Mutating a nanobody against a HigA family antidote protein

The target is a HigA family addiction module antidote protein from Bacteroidota, or possibly one domain of it: MSKAKKTADEMIPGDLIHPGEILADELAARKMTQQALADEMQMSKSEISLLVNGHRNITPVLAVGLENVLGIDAEFWMNLQIRHDIDKVRKKMQNAIDKANISTDRKQKLKRLTA

The binder is a nanobody that starts as: EVQLVESGGGLVQAGDSLRLSCTASGRTRRIYQVAWFRQAPGKEREFVSVINVILRIIDYADSVRGRFSISADSAKNTVYLQMNSLKPEDTAVYYCAVSQTLRAPLRYNPDDYAHWGQGTQVTVSS

A model of the two together, with the target as the first chain:
Amino acid sequence: MSKAKKTADEMIPGDLIHPGEILADELAARKMTQQALADEMQMSKSEISLLVNGHRNITPVLAVGLENVLGIDAEFWMNLQIRHDIDKVRKKMQNAIDKANISTDRKQKLKRLTA
Amino acid sequence: EVQLVESGGGLVQAGDSLRLSCTASGRTRRIYQVAWFRQAPGKEREFVSVINVILRIIDYADSVRGRFSISADSAKNTVYLQMNSLKPEDTAVYYCAVSQTLRAPLRYNPDDYAHWGQGTQVTVSS
Repeated sequence: MSKAKKTADEMIPGDLIHPGEILADELAARKMTQQALADEMQMSKSEISLLVNGHRNITPVLAVGLENVLGIDAEFWMNLQIRHDIDKVRKKMQNAIDKANISTDRKQKLKRLTA
Repeated sequence: EVQLVESGGGLVQAGDSLRLSCTASGRTRRIYQVAWFRQAPGKEREFVSVINVILRIIDYADSVRGRFSISADSAKNTVYLQMNSLKPEDTAVYYCAVSQTLRAPLRYNPDDYAHWGQGTQVTVSS
């Protein structure tokens, strides 16, 4: 069972969503195991587990494989990966601003410029 | 079971603005699309706007494009519909609906949506 039991109080998730979370949710909705996905994609279960757990990024090759097996467009998967990567950079920049020894007003100004 | 609560409706004059809110509660699987539909008396429910809350992509019905904007606030678990330059033709009950499937990035048909709010009345007088 994936972590797809997130409540509706997460209707709009926070920033950093790894594409693996979305994949886990979809597998749970289909009642499909990671082993079954691995078999269909001719990959090892450990490779699928790394993807689902967020330790492996979706590449174009993986995105096409997921499209073929799950019927969800490869571009959807690639857009999830791009959004995750950009959001990760933005979060890192905002954390650095929070740690800076500058006024709260300057911190808020810098956060608007880097958002 | 997910519950959706709309708010922000009311009676306004033509040219005015309103902001509708849709807040979700309860237990459910991850939500992918949140849409606004509306229904005027004696008419079928019609699409107004949709957001994919994961991909952050948006679309609008042609009749509201440029006047309405949809947005999401993750901190408040709320989707908004900002309605500007309101016309008497916008008078309707407005419904929030959610879809939990990934088969398409945006969903436009009321039948694509399994969970609906109770609706909020918007009335625009001349």

Numbering runs sequentially along each chain and follows no antibody scheme. All structures and changes in binding here are computed predictions, not measurements.

The site has three parts. Near the target's N-terminus, a loop presents M11, I12 and P13 to the nanobody's CDR1, CDR2 and framework. An acidic target helix offers I22, D25, E26 and A29, mainly to CDR1. Further along, target I72 and F76 form a hydrophobic patch under CDR3, and N79, L80, R83 and D87 face CDR2. Each variant is made from the baseline, the best design so far, and its mutations are kept only if it improves on that design.

The first variant combines G26A and R29L in CDR1 with V98N in CDR3, and the modelled interaction gets much weaker. Binder R29 originally lies against target A29, while the other two only graze the target's N-terminal region. The variant cannot be placed reliably, so there are no new contacts to show which mutation is responsible.

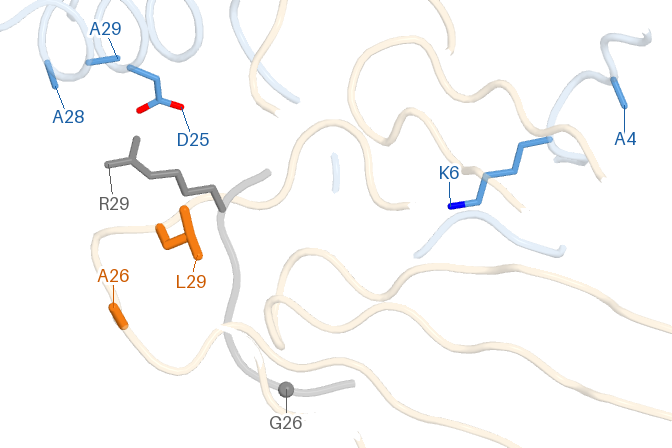
R29L and G26A near target A4, K6, D25, A28 and A29, with old side chains gray, new ones orange and target residues blue. In every panel, a dashed line is a polar contact in that particular model; some don't hold up in repeat predictions, and the text doesn't count them.

N109G, in CDR3, leaves the modelled interaction about the same. Neither asparagine nor glycine holds a contact with the target. Binder L102 loses touch with target E26 at no apparent cost, and the starting design remains the baseline.

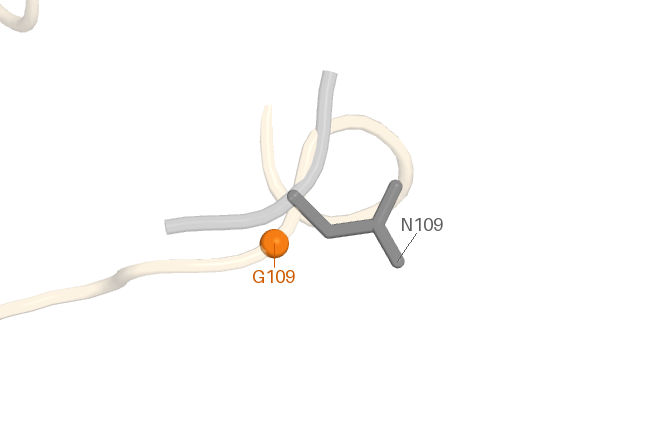
N109G, with no target residue close enough to be drawn.

With G26K in CDR1, the modelled interaction gets stronger, and this becomes the baseline. The glycine skims target A8 and D9, and the lysine makes no lasting contact. The benefit may be indirect, because neighbouring binder R27 now rests against target E10 and hydrogen bonds to its backbone.

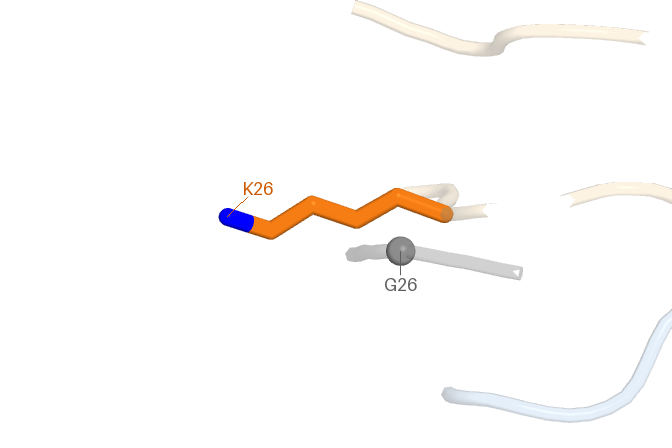
G26K, with no target residue near enough to show.

Y32W in CDR1, together with V53T and R56K in CDR2, weakens the modelled interaction greatly. In the baseline, binder Y32 and V53 meet target I22 and I12 respectively, and binder R56 forms a salt bridge with target D87. The swaps look conservative, yet no dependable pose results. A larger ring, a hydroxyl beside a hydrophobic residue and a shorter cation could each contribute.

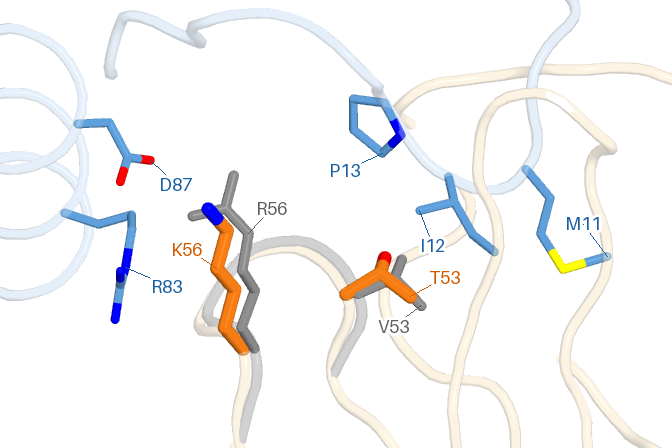
R56K and V53T laid onto the earlier pose, with target M11, I12, P13, R83 and D87.

R29G on its own makes the modelled interaction weaker. In this baseline the CDR1 arginine pairs with target E26 as well as lying against A29. Glycine does neither, and binder R27 also loses contact with target A8. A long, positive side chain seems well suited to the acidic helix.

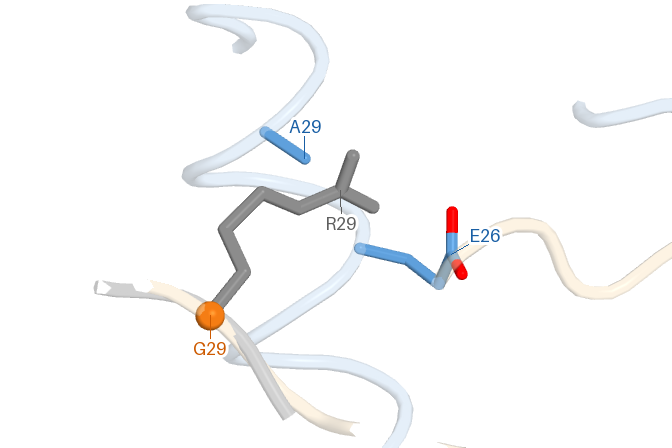
R29G beside target E26 and A29.

L102P, in CDR3, gives a much weaker modelled interaction. The leucine sits among target I22, E26, I72 and F76, joining two parts of the site, and the proline variant has no reliable placement. Proline has less reach and restricts the backbone, which this particular sequence may not accommodate.

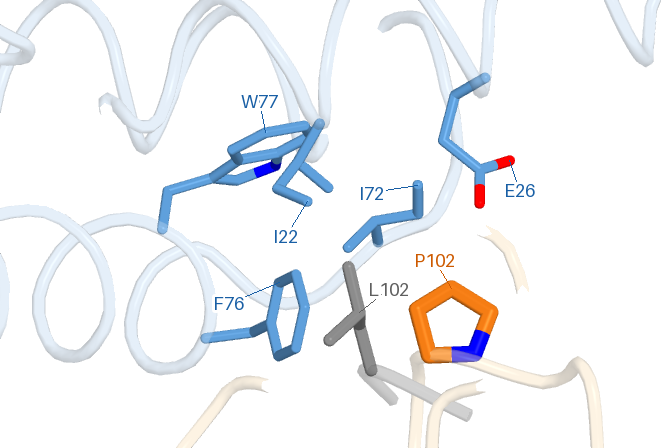
L102P with target I22, E26, I72, F76 and W77.

Combining K26G, L102P and L106P strengthens the modelled interaction. All three are carried forward, which restores the original glycine at binder position 26. P102 now contacts target E26, I72 and F76, though not I22. Binder Y32 gains a hydrogen bond to target E26, while binder R27 lets go of target A8 and E10. Positions 26 and 106 hold no contact before or after, so the contacts do not explain why the same proline now fits. One or both companion mutations may alter loop shape.

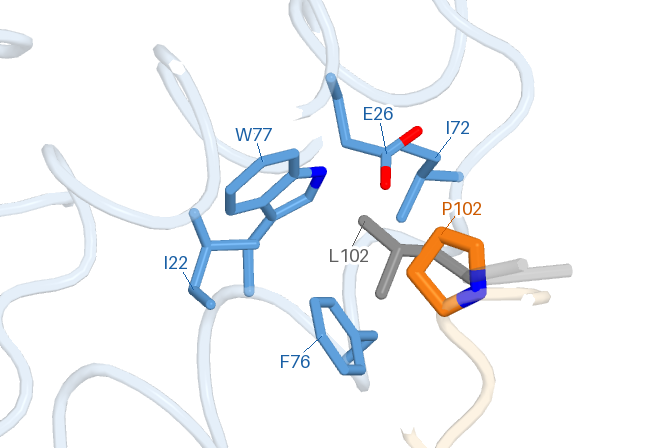
L102P in the triple variant, among target I22, E26, I72, F76 and W77.

The modelled interaction gets much weaker with P102Y. Proline is tucked against target E26, I72 and F76, whereas tyrosine leaves the binder without a trustworthy pose. An aromatic ring might seem a natural partner for a phenylalanine, but there is probably too little room.

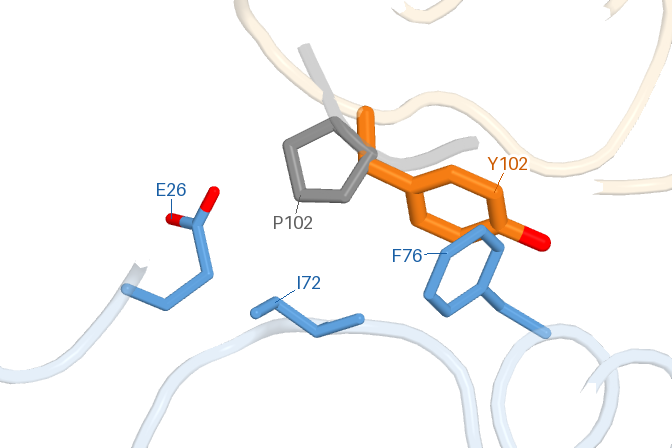
P102Y laid onto the earlier pose, with target E26, I72 and F76.

R30K and Y32D in CDR1, with R56T in CDR2, sharply weaken the modelled interaction. In the baseline, binder R30 pairs with target D25, binder Y32 touches target I22 and F76 while hydrogen bonding to E26, and binder R56 lies along target R83. No convincing complex emerges. Aspartate is a plausible culprit, replacing a ring with a negative charge near a glutamate, but its effect is not isolated.

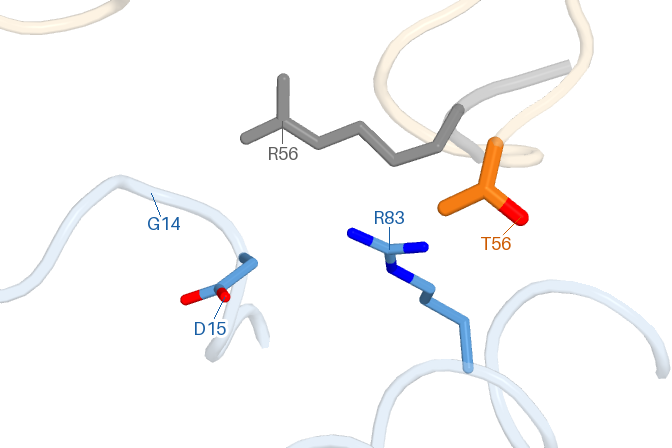
R56T laid onto the earlier pose, near target G14, D15 and R83.

With R27Y in CDR1 and P105N and N109G in CDR3, the modelled interaction gets stronger, and all three enter the baseline. Where the arginine had no stable contact, Y27 lies against target T7, A8 and M11 and hydrogen bonds to their backbone. Binder N105 brushes target E75, binder A104 gains a contact with that glutamate, and G109 stays clear. The tyrosine makes the most visible difference, although the gain belongs to the set.

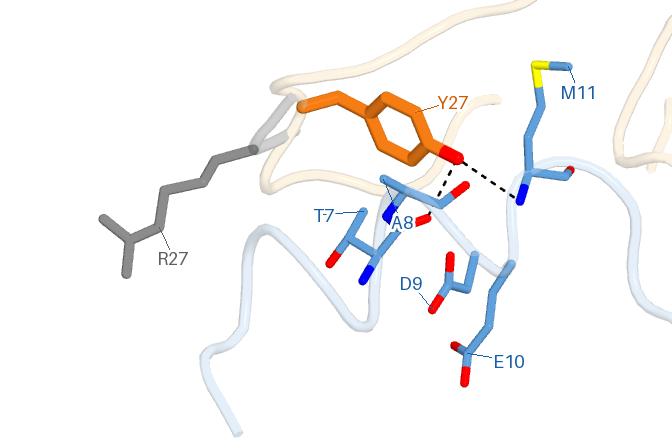
R27Y, with the old binder laid onto the new pose, beside target T7, A8, D9, E10 and M11.

P102L restores the original leucine, and the modelled interaction gets weaker. Both residues contact target E26, I72 and F76, so the differences lie elsewhere. Binder Y32 loses its hydrogen bond and packing with target E26, and binder A104 leaves target E75, although binder V53 picks up target I12. In this background, proline may help by positioning the residues around it.

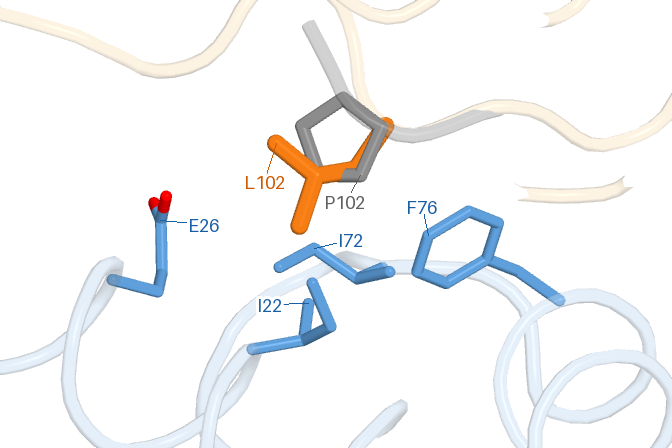
P102L among target I22, E26, I72 and F76.

I54E and L55G in CDR2, plus P102K, make the modelled interaction far weaker. Binder I54 normally covers target P13 and I22, L55 covers target F76, N79 and L80, and P102 meets target E26, I72 and F76. The variant has no well-defined pose. That is consistent with putting charges into largely hydrophobic contacts and removing a leucine side chain at the same time.

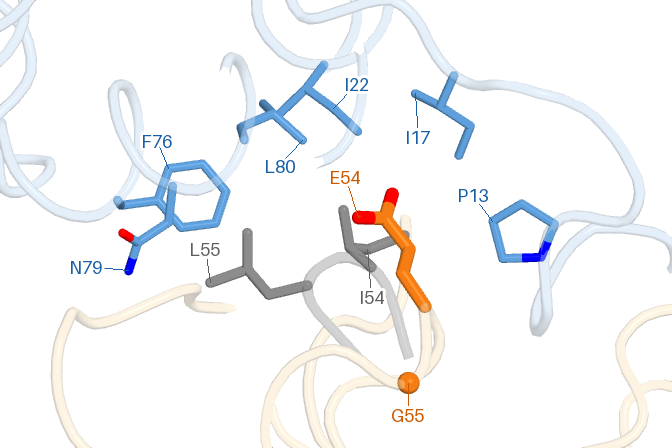
I54E and L55G laid onto the earlier pose, with target P13, I17, I22, F76, N79 and L80.

A much weaker modelled interaction follows from T28Y and I31R in CDR1 with A104W in CDR3. Y28 loses the threonine's glancing contact with target A4 and T7, and R31 gives up the isoleucine's hold on target M11. The tryptophan keeps target E75 and F76 and adds D73, but the pose shifts, and binder Y27 loses its hydrogen bonds to target A8 and M11. The extra CDR3 contact apparently cannot offset the losses in CDR1.

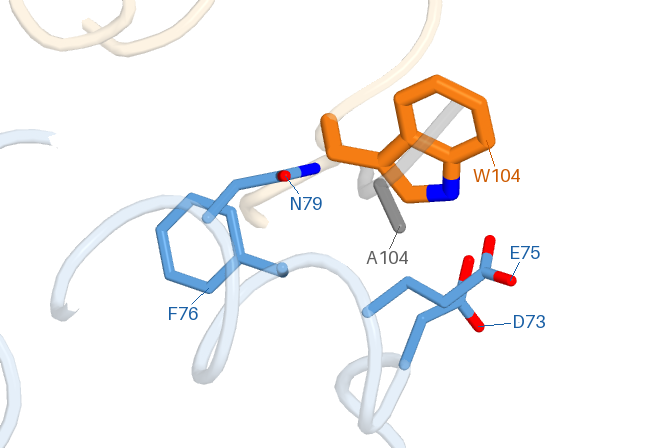
A104W with target D73, E75, F76 and N79.

Y27F, L55Y and R103S, one in each CDR, weaken the modelled interaction by a large margin. Phenylalanine lacks the hydroxyl and retains only target A8, through packing and a bond between backbones. Y55 keeps the leucine's partners and adds a hydrogen bond to the backbone of target F76. It also leans on target R83, perhaps displacing binder R56, which loses both that contact and its salt bridge to target D87. Position 103 only grazes target F76 either way.

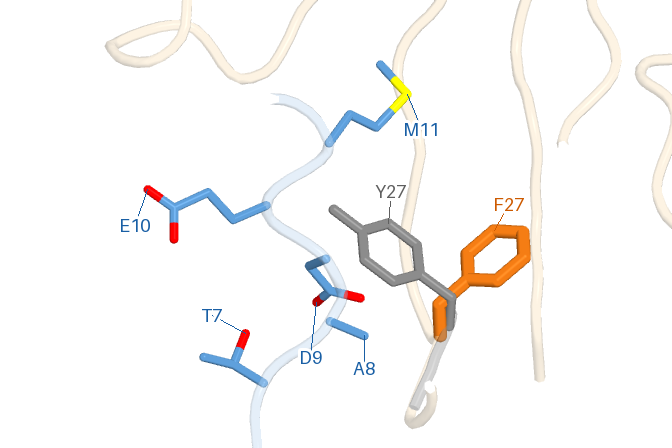
Y27F beside target T7, A8, D9, E10 and M11.

The variant carrying R29M, L55M and A104H has a weaker modelled interaction. M29 still touches target A29 but cannot form the salt bridge to E26. M55 covers the same surface as leucine, without the backbone hydrogen bond to target R83. H104 trades target E75 and F76 for a hydrogen bond and packing with N79. The lost charge pair echoes R29G, though any of the three could contribute.

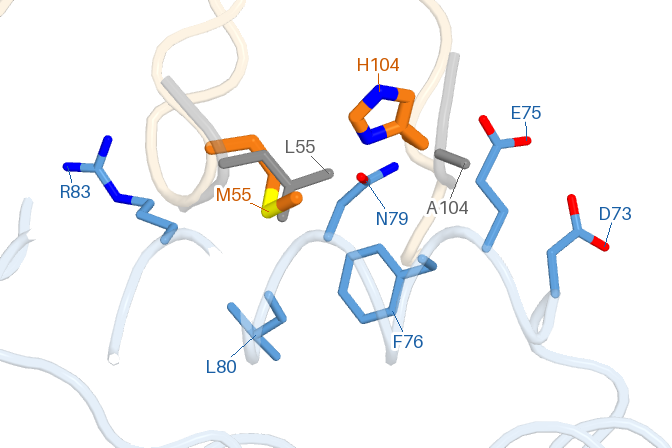
L55M and A104H with target D73, E75, F76, N79, L80 and R83.

R29D, R30S and V53Y together leave the modelled interaction far weaker. The two binder arginines had paired with target E26 and D25, and the valine had lightly touched target M11, I12 and P13. The variant cannot be positioned with confidence. Removing both positive charges and adding a negative one probably sets CDR1 against the acidic helix, and the tyrosine may add crowding.

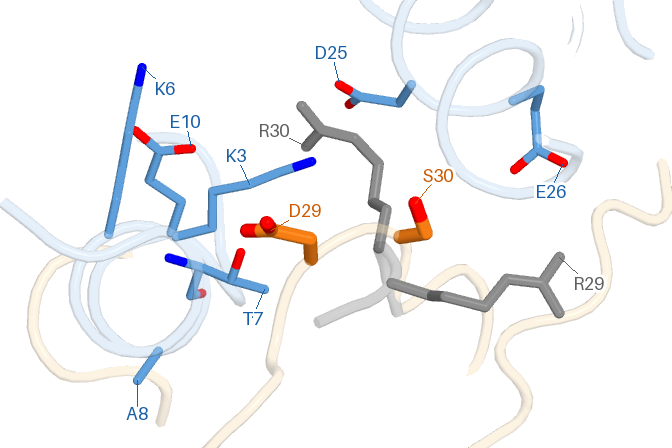
R30S and R29D laid onto the earlier pose, with target K3, K6, T7, A8, E10, D25 and E26.

With Y27E, R103I and N105H, the modelled interaction gets weaker. Glutamate keeps none of the tyrosine's contacts, perhaps because this stretch of the target, with D9 and E10, is already acidic. Binder H105 gains a hydrogen bond to target E75, and position 103 remains marginal. The pose shifts, and binder R29 takes over the salt bridge to target D25 from binder R30, which also leaves target I22.

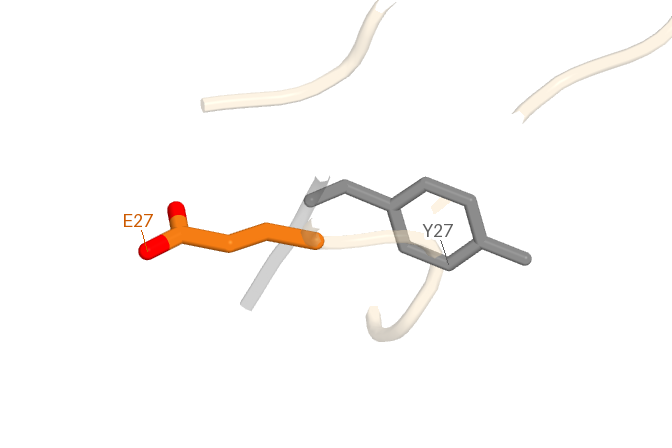
Y27E, with the old binder laid onto the new pose and no target residue close enough to be drawn.

Y27L alone leaves the modelled interaction essentially unchanged, so the baseline keeps its tyrosine. Leucine loses the hydrogen bonds to the target backbone but nestles against D9, E10 and M11. Binder V34 and V79 also gain contact with target M11, and V79 with I12. Hydrophobic packing seems able to stand in for those bonds.

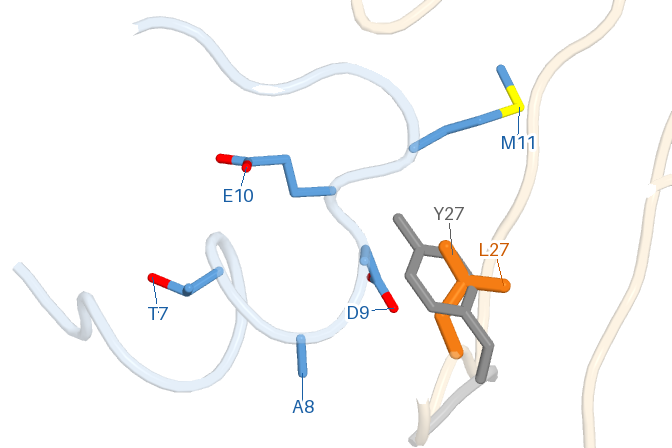
Y27L beside target T7, A8, D9, E10 and M11.

The best design overall carries R27Y, L102P, P105N, L106P and N109G. Its modelled interaction is much stronger than that of the starting design, and its interface is predicted with confidence. Its sequence is: EVQLVESGGGLVQAGDSLRLSCTASGYTRRIYQVAWFRQAPGKEREFVSVINVILRIIDYADSVRGRFSISADSAKNTVYLQMNSLKPEDTAVYYCAVSQTPRANPRYGPDDYAHWGQGTQVTVSS

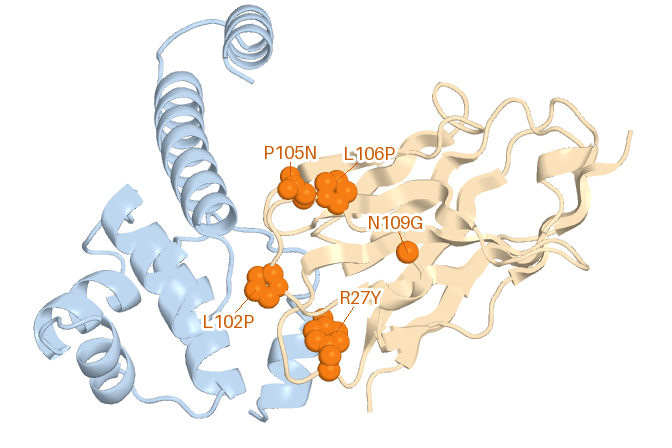
The final complex, with the target pale blue, the binder pale orange and side chains that differ from the start as orange spheres.

Against this target, the predictions favor a binder that engages all three parts of the site. At the acidic helix, they favor arginines at binder positions 29 and 30, paired with target E26 and D25, and Y32 covering target I22 and F76 while bonding to E26. Of these, only R29 is tested alone. The target's N-terminal region suits tyrosine or leucine at binder position 27 and hydrophobic I31 and I54, with framework A72, S74 and N77 holding target M11 and I12. Around target F76, the favored binder has leucine at 55, an arginine at 56 that reaches target D87, a small alanine at 104 and a compact proline at 102, although the proline's advantage depends on the surrounding sequence.

The predictions argue against tyrosine at binder position 102 and against stripping the side chain from 29. Less certainly, because the mutations come in groups, they disfavor acidic residues in CDR1, charges at the hydrophobic contacts, and larger side chains at 55 or 104, whose local gains come with losses elsewhere in the interface.